The site on this target, a response regulatory domain-containing protein from bacteria of the candidate phyla, posed a problem of mixed chemistry. Greasy, flexible side chains lay beside charged residues and polar loops, so a binder had to cover nonpolar surface without stranding the charges around it. All structures and binding outcomes described here were computed, not measured.

Target sequence: MSKILMIEDDIMLAQMYQRKLEENGLSVKLAYSGTEGLAEAQMEKPDLILLDIMMPKMNGFDVLKRLKENIILKEIPVIVLTALTQDSDREESKKLGAVDYLIKSDFTPGQIIDKIQKYLK

Starting binder, a 64-residue minibinder: MSAYEKLREGAKNGTFEDVLKEFKKEKKGKEDEWLDVLIDAWKLLDEMDKKDRKKYFKIIKKVI

Folding the sequences together gives this model.
Amino acid sequence: MSKILMIEDDIMLAQMYQRKLEENGLSVKLAYSGTEGLAEAQMEKPDLILLDIMMPKMNGFDVLKRLKENIILKEIPVIVLTALTQDSDREESKKLGAVDYLIKSDFTPGQIIDKIQKYLK
Amino acid sequence: MSAYEKLREGAKNGTFEDVLKEFKKEKKGKEDEWLDVLIDAWKLLDEMDKKDRKKYFKIIKKVI
């Protein structure tokens, strides 16, 4: 069973994603901050990470950088799932090692699931 | 009428945000039921074109 870690500071939105993904056979753990997300990634060793880079207290790019600097965690695919629409943010995410960049308002729940499953083996 | 049907009608007649806010008030203290309403609102986006999905997703985000 594939394990997903979602790092998203908006609690209700995170729960909406968790419920939809679990209805589709994925196991989802939530982290509501960058610090919590890094700790959970180390403990759970998930198969994929969904990361919102728009978080008020911690720069999501720093979270992504730290994930990719860790010898074990860097192998975990990271999809950025965020409200940010700027090309520079997309480019920075790719530079730091994200496998995809999804703007939340552009994708239906089903489309997000298809993207996630593309990167799971 | 179900939450999904009321929200769908609200999207057609321009009252979606008001309908969603009423459910938030009604479900205050009933977080599982409020989450059910939000999931219905989000499922409705599957029926919408890209322009409307962006509009209504922003409304959902605003209300939660």

On the target, M12, L13, M16, Y17 and P109 supplied the nonpolar surface, bordered by D10, Q15, R19, K20 and the stretch from K104 to T108. The binder faced them with helix 3, helix 4 and its final residue. Every mutation below was made in the binder, and each variant was built on and compared with the running best.

## Variant 1: D36->F

D36, on binder helix 3, formed a salt bridge with target R19. With phenylalanine in its place, predicted binding was reduced, and the variant could not be placed on the target with confidence. The likely cost was the loss of a negative partner for the arginine. The starting design remained the running best.

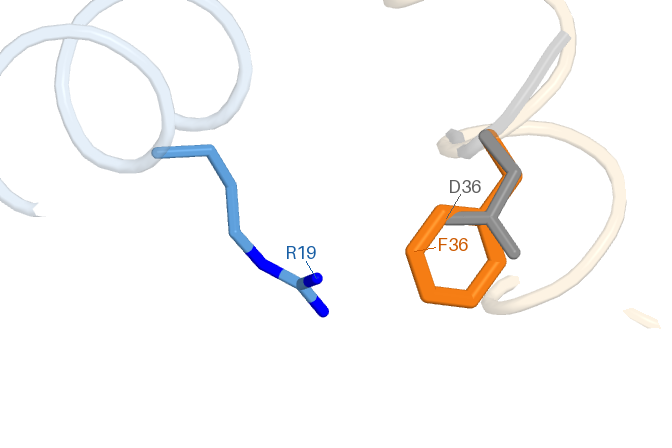
D36->F near target R19, with the old side chain in gray, the new one in orange and target residues in blue, as in all the close-ups. Only one of the repeated predictions is pictured each time, with dashes for its possible hydrogen bonds; some don't hold up in repeat predictions, and the text doesn't count them.

## Variant 2: L38->G

This mutation removed the side chain of L38, which lay on helix 3 against target M12 and M16. Predicted binding improved, and the variant became the running best. G38 only grazed the methionines. Glycine usually destabilizes a helix, and less contact would not explain a gain, but the leucine may have been crowding these target side chains.

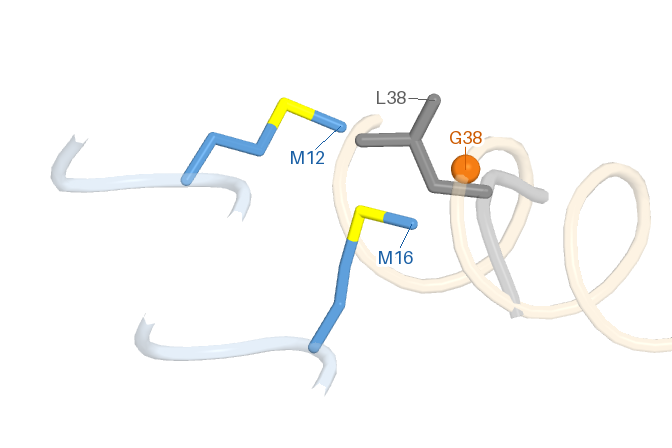
L38->G beside target M12 and M16.

## Variant 3: W34->L

W34, also on helix 3, rested on target M12. Changing it to leucine greatly reduced predicted binding and left the binding mode uncertain. A broad aromatic face pairs well with methionine, and the smaller leucine probably made a poorer cover. The mutation was dropped.

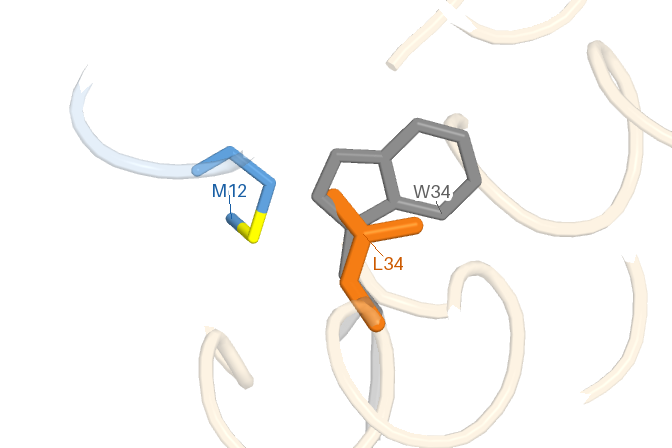
W34->L next to target M12.

## Variant 4: W42->V

Binder W42 reached from helix 3 to target M16, Y17, K20 and P109. Predicted binding was sharply reduced by valine, and no reliable complex emerged. Such a short side chain probably could not span the gap between the target's helical patch and P109. Tryptophan stayed in the running best.

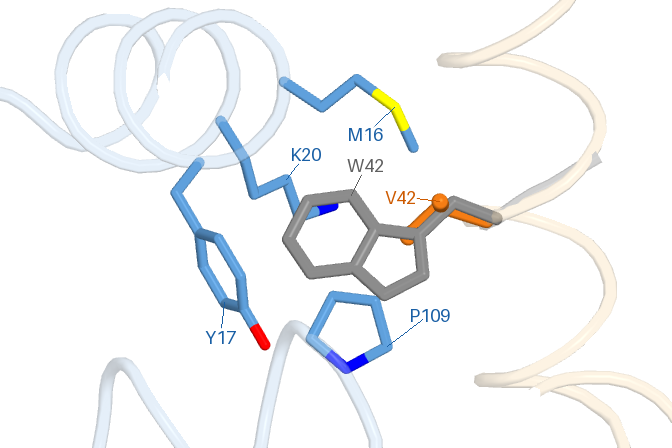
W42->V with target M16, Y17, K20 and P109, the variant overlaid on the earlier design's pose.

## Variant 5: I64->L

The binder's last residue, I64, sat in a loop touching target M12 and L13. Its isomer leucine reduced predicted binding and was not kept. The resulting placement was too uncertain to interpret, although the similar size and greasiness of the two residues suggested that shape mattered here.

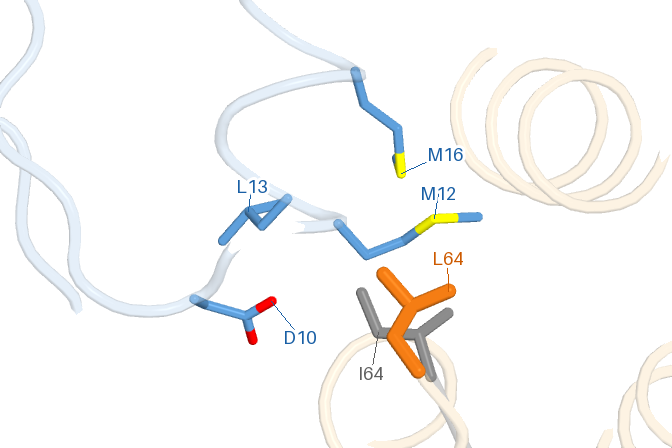
I64->L among target D10, M12, L13 and M16.

## Variant 6: F57->E

F57, on binder helix 4, lay against target L13, K104 and S105. Glutamate at this position left predicted binding greatly reduced, with no dependable pose. Although the target lysine offered a possible partner, burying a carboxylate beside L13 was probably too costly. The running best was unaltered.

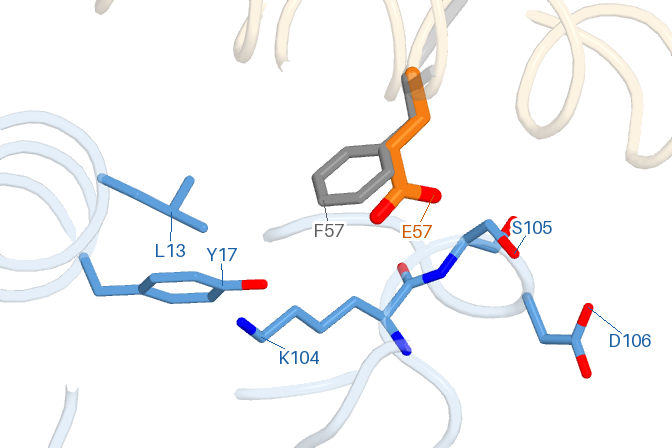
F57->E with target L13, Y17, K104, S105 and D106, the variant overlaid on the earlier design's pose.

## Variant 7: F57->L

The same phenylalanine, with its contacts to target L13, K104 and S105, was next changed to leucine. Predicted binding was again much reduced, and the binder's position was unresolved. Nonpolar character alone was evidently not enough in this design, perhaps because leucine's particular shape fitted poorly. F57 was retained.

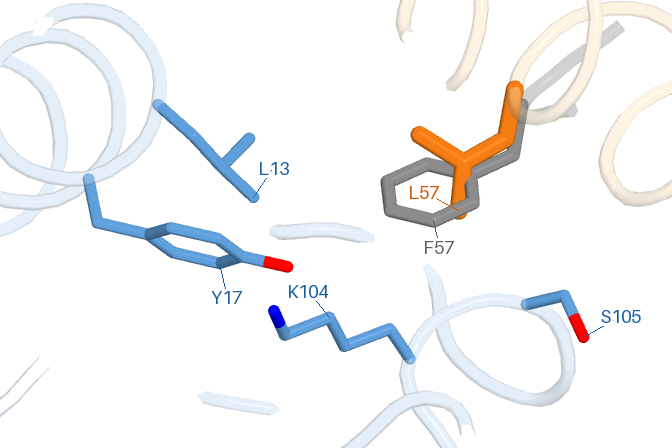
F57->L alongside target L13, Y17, K104 and S105.

## Variant 8: D46->N

In the running best, D46 on helix 3 made a hydrogen bond to target T108. Asparagine, similar in shape but neutral, reduced predicted binding and was discarded. No trustworthy pose was available to show why. A carboxylate is a stronger hydrogen-bond acceptor than an amide, and its charge may also have suited the nearby target K20.

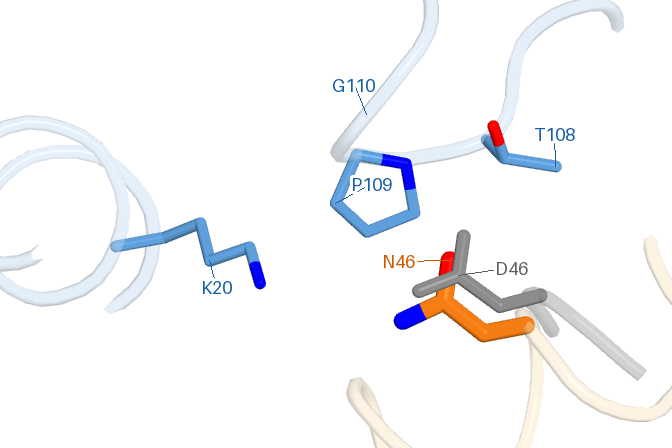
D46->N near target K20, T108, P109 and G110.

## Variant 9: I39->M

Binder I39 contacted target M16 and R19 from helix 3. Methionine here greatly improved predicted binding and gave a new running best. M39 kept those contacts and extended to target K20. Arginine and lysine have nonpolar stems beneath their charged tips, and a longer, flexible side chain could plausibly lie along them while still covering M16. Methionine also favors a helix more than isoleucine does.

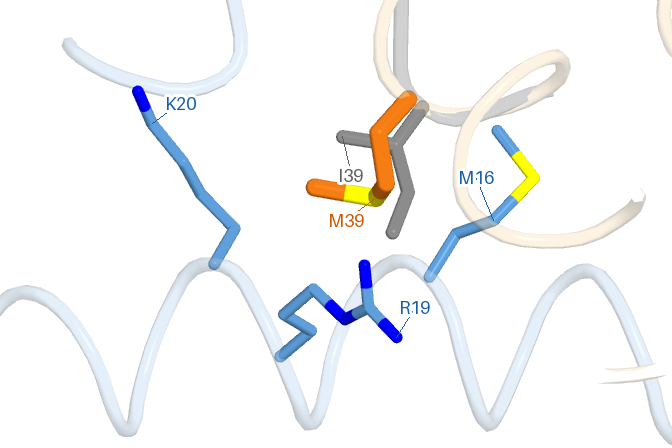
I39->M against target M16, R19 and K20.

## Variant 10: W34->L

The leucine mutation at W34, which still touched target M12, was repeated in the design carrying M39. Predicted binding was reduced, though less severely than before, and W34 was kept.

This time the contacts could be read. L34 still met target M12, and binder L35 now did too, but binder K61 and I64 both lost target L13. K61 also came close to the like charge of target K104. The tryptophan may therefore have helped to set the binder's seating across this end of the site.

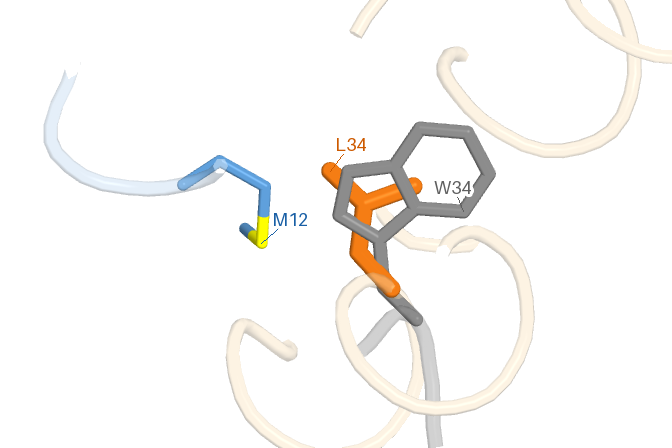
W34->L beside target M12.

## Variant 11: R53->M

R53, on binder helix 4, leaned on target T108. With methionine, predicted binding was improved, and the variant took over as the running best. M53 touched target D106 and F107 as well as T108. The arginine had shown no salt bridge to the target, so a slim, uncharged side chain could probably settle along this stretch without the cost of partly burying a charge.

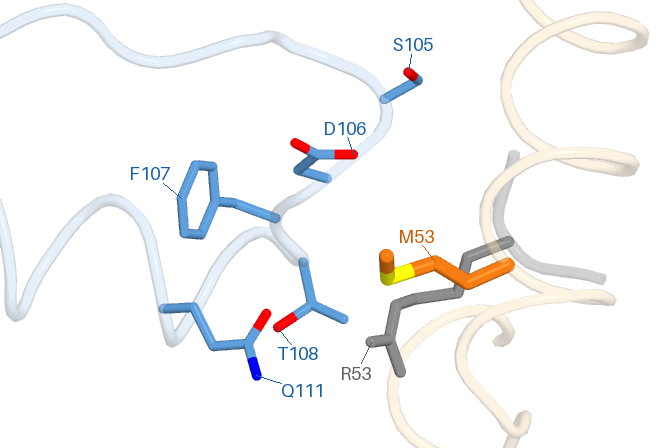
R53->M with target S105, D106, F107, T108 and Q111.

## Variant 12: I60->V

I60, on helix 4, made only glancing contact with target M16. Shortening it to valine reduced predicted binding, so isoleucine remained. V60 brushed M16 in the same way, while binder D46 gained a salt bridge with target K20 and contact with P109. These contacts did not explain the decline; looser packing within the binder was one possibility.

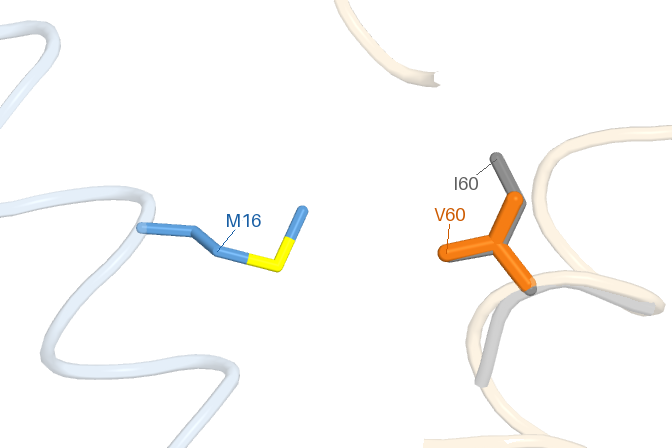
I60->V near target M16.

## Variant 13: L35->V

From helix 3, binder L35 lay across target Q15, M16 and R19. A large reduction in predicted binding followed its replacement by valine, which was not carried forward. V35 touched the same residues, and binder M53 added target S105, so no lost partner accounted for the result. The shorter valine may have packed less closely, and its branching next to the backbone is less suited to a helix.

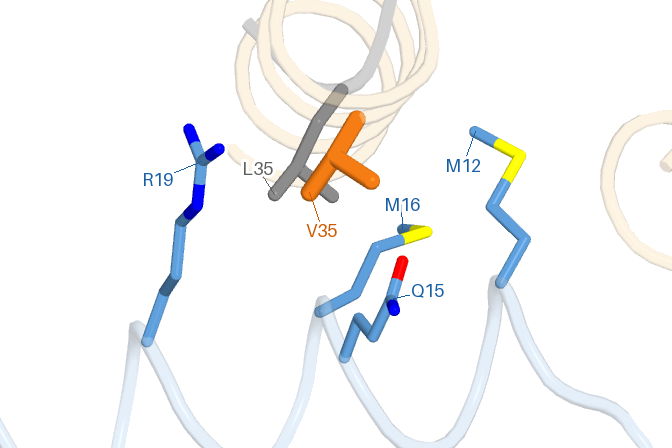
L35->V among target M12, Q15, M16 and R19.

## Variant 14: F57->I

By this stage binder F57 contacted target K104 and S105. Isoleucine left predicted binding essentially unchanged, and the running best kept phenylalanine. I57 retained only S105, while binder W42 gained target L13 and lost K20. That shift may have compensated for the missing ring. The contrast with leucine could have reflected either side-chain shape or the sturdier interface provided by M39 and M53.

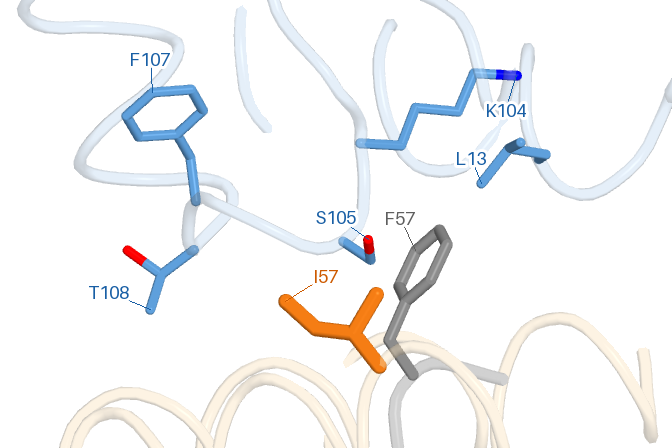
F57->I with target L13, K104, S105, F107 and T108.

## Variant 15: W42->F

Binder W42, still spanning target M16, Y17, K20 and P109, was changed to phenylalanine. Predicted binding improved, making this the running best.

F42 kept target M16, Y17 and P109 and exchanged K20 for L13. Binder L45 and D46 both gained contact with P109, and D46 formed a salt bridge with K20. The smaller ring probably let helix 3 sit closer while supplying the bulk that valine had lacked. The same D46 contacts had appeared with I60->V, so they alone did not ensure a gain.

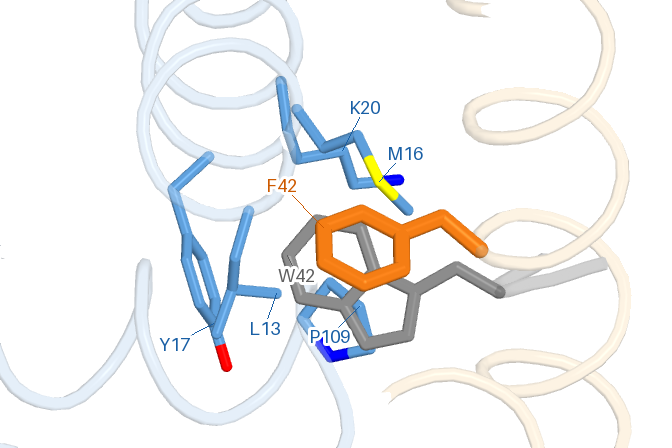
W42->F against target L13, M16, Y17, K20 and P109.

## Variant 16: M39->W

Binder M39 covered target M16, R19 and K20. Predicted binding was about the same with tryptophan, and methionine was retained. W39 kept those partners and reached target E23, but binder L35 lost target M16 and binder F42 lost target L13. The extra reach seemed to be offset by poorer seating of neighboring side chains.

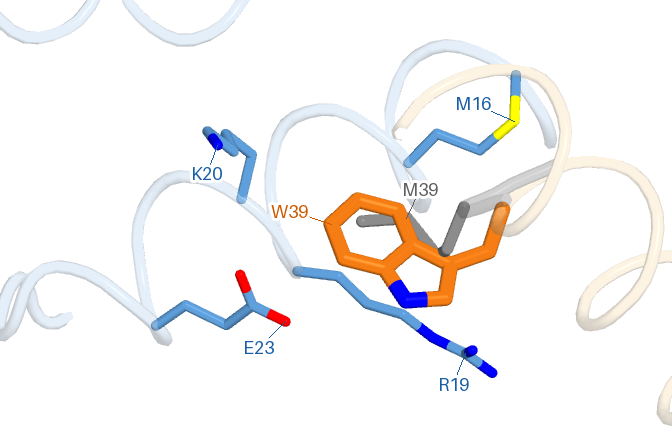
M39->W beside target M16, R19, K20 and E23.

## Variant 17: F57->Y

In the running best, binder F57 again touched target L13, K104 and S105. Adding a hydroxyl to make tyrosine left predicted binding effectively unchanged, and the mutation was not adopted. Y57 held K104 and S105 but lost L13, and binder D46 lost target P109. As with isoleucine, this later design appeared to tolerate a different, largely nonpolar side chain without profiting from it.

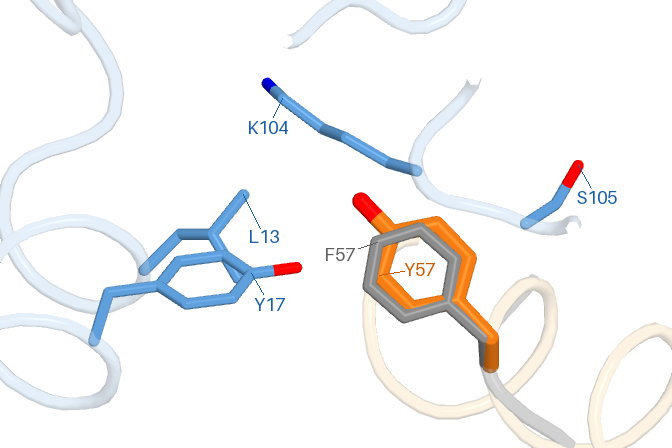
F57->Y near target L13, Y17, K104 and S105.

## Variant 18: I64->H

Binder I64, on target M12 and L13, was replaced by histidine. Predicted binding was greatly reduced, no convincing arrangement was found, and isoleucine stayed. A flat, polar ring probably suited this greasy patch poorly. Together with the milder loss for leucine, this suggested a need for both nonpolar character and the right shape.

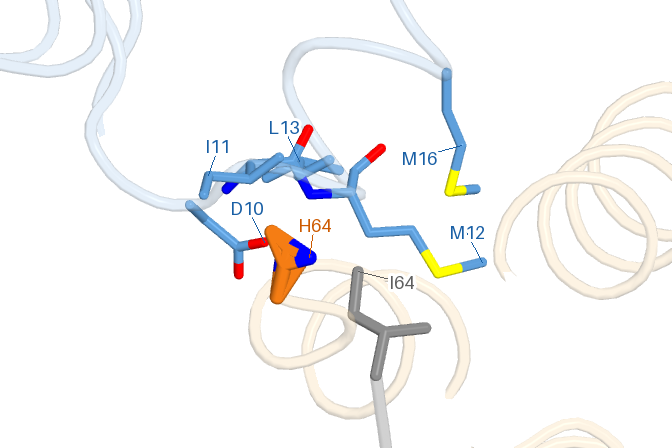
I64->H with target D10, I11, M12, L13 and M16, the variant overlaid on the earlier design's pose.

## The final design

The overall best was variant 15, carrying L38->G, I39->M, R53->M and W42->F. Its predicted binding was greatly improved over the start, and its interface was modelled with confidence.

Final binder: MSAYEKLREGAKNGTFEDVLKEFKKEKKGKEDEWLDVGMDAFKLLDEMDKKDMKKYFKIIKKVI

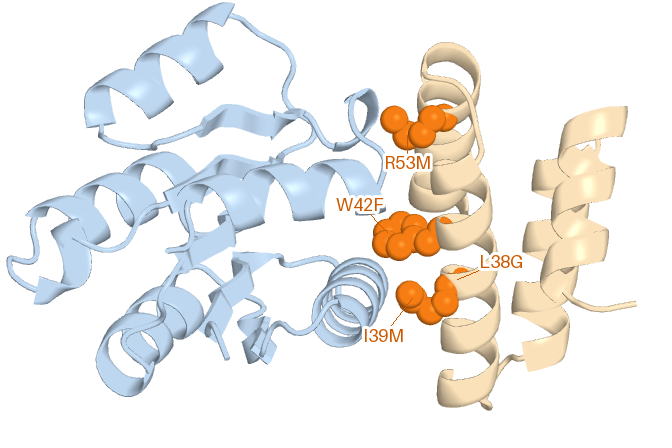
The whole final complex, with the target in pale blue, the binder in pale orange and the side chains that differ from the start as orange spheres.

## What the target wanted from a binder

The predictions favored a closely fitted nonpolar cover over target M12, L13, M16, Y17 and P109. On the binder, that meant tryptophan at 34, leucine at 35, a long side chain such as methionine at 39, phenylalanine at 42 and isoleucine at 64. Glycine beat leucine at 38, and isoleucine beat valine at 60. Along the target's K104 to T108 stretch, methionine was favored at binder 53 and a large, mostly nonpolar residue at 57, where isoleucine and tyrosine matched phenylalanine in later designs.

Around the rim, the predictions favored keeping the acids: binder D36 paired with target R19, and binder D46 with target K20, T108 and the G110 backbone. Binder K54 and K61 formed salt bridges with target D106 and D10, respectively, although neither was tested by mutation.

The changes to avoid, by these predictions, were neutralizing either binder aspartate, shrinking 34 to leucine or 35 or 42 to valine, and placing glutamate at 57 or histidine at 64. Leucine was not a safe substitute at 57 or 64. Added contacts did not reliably improve predicted binding, and side chains seemed to do best when they filled their own space and left their neighbors well seated.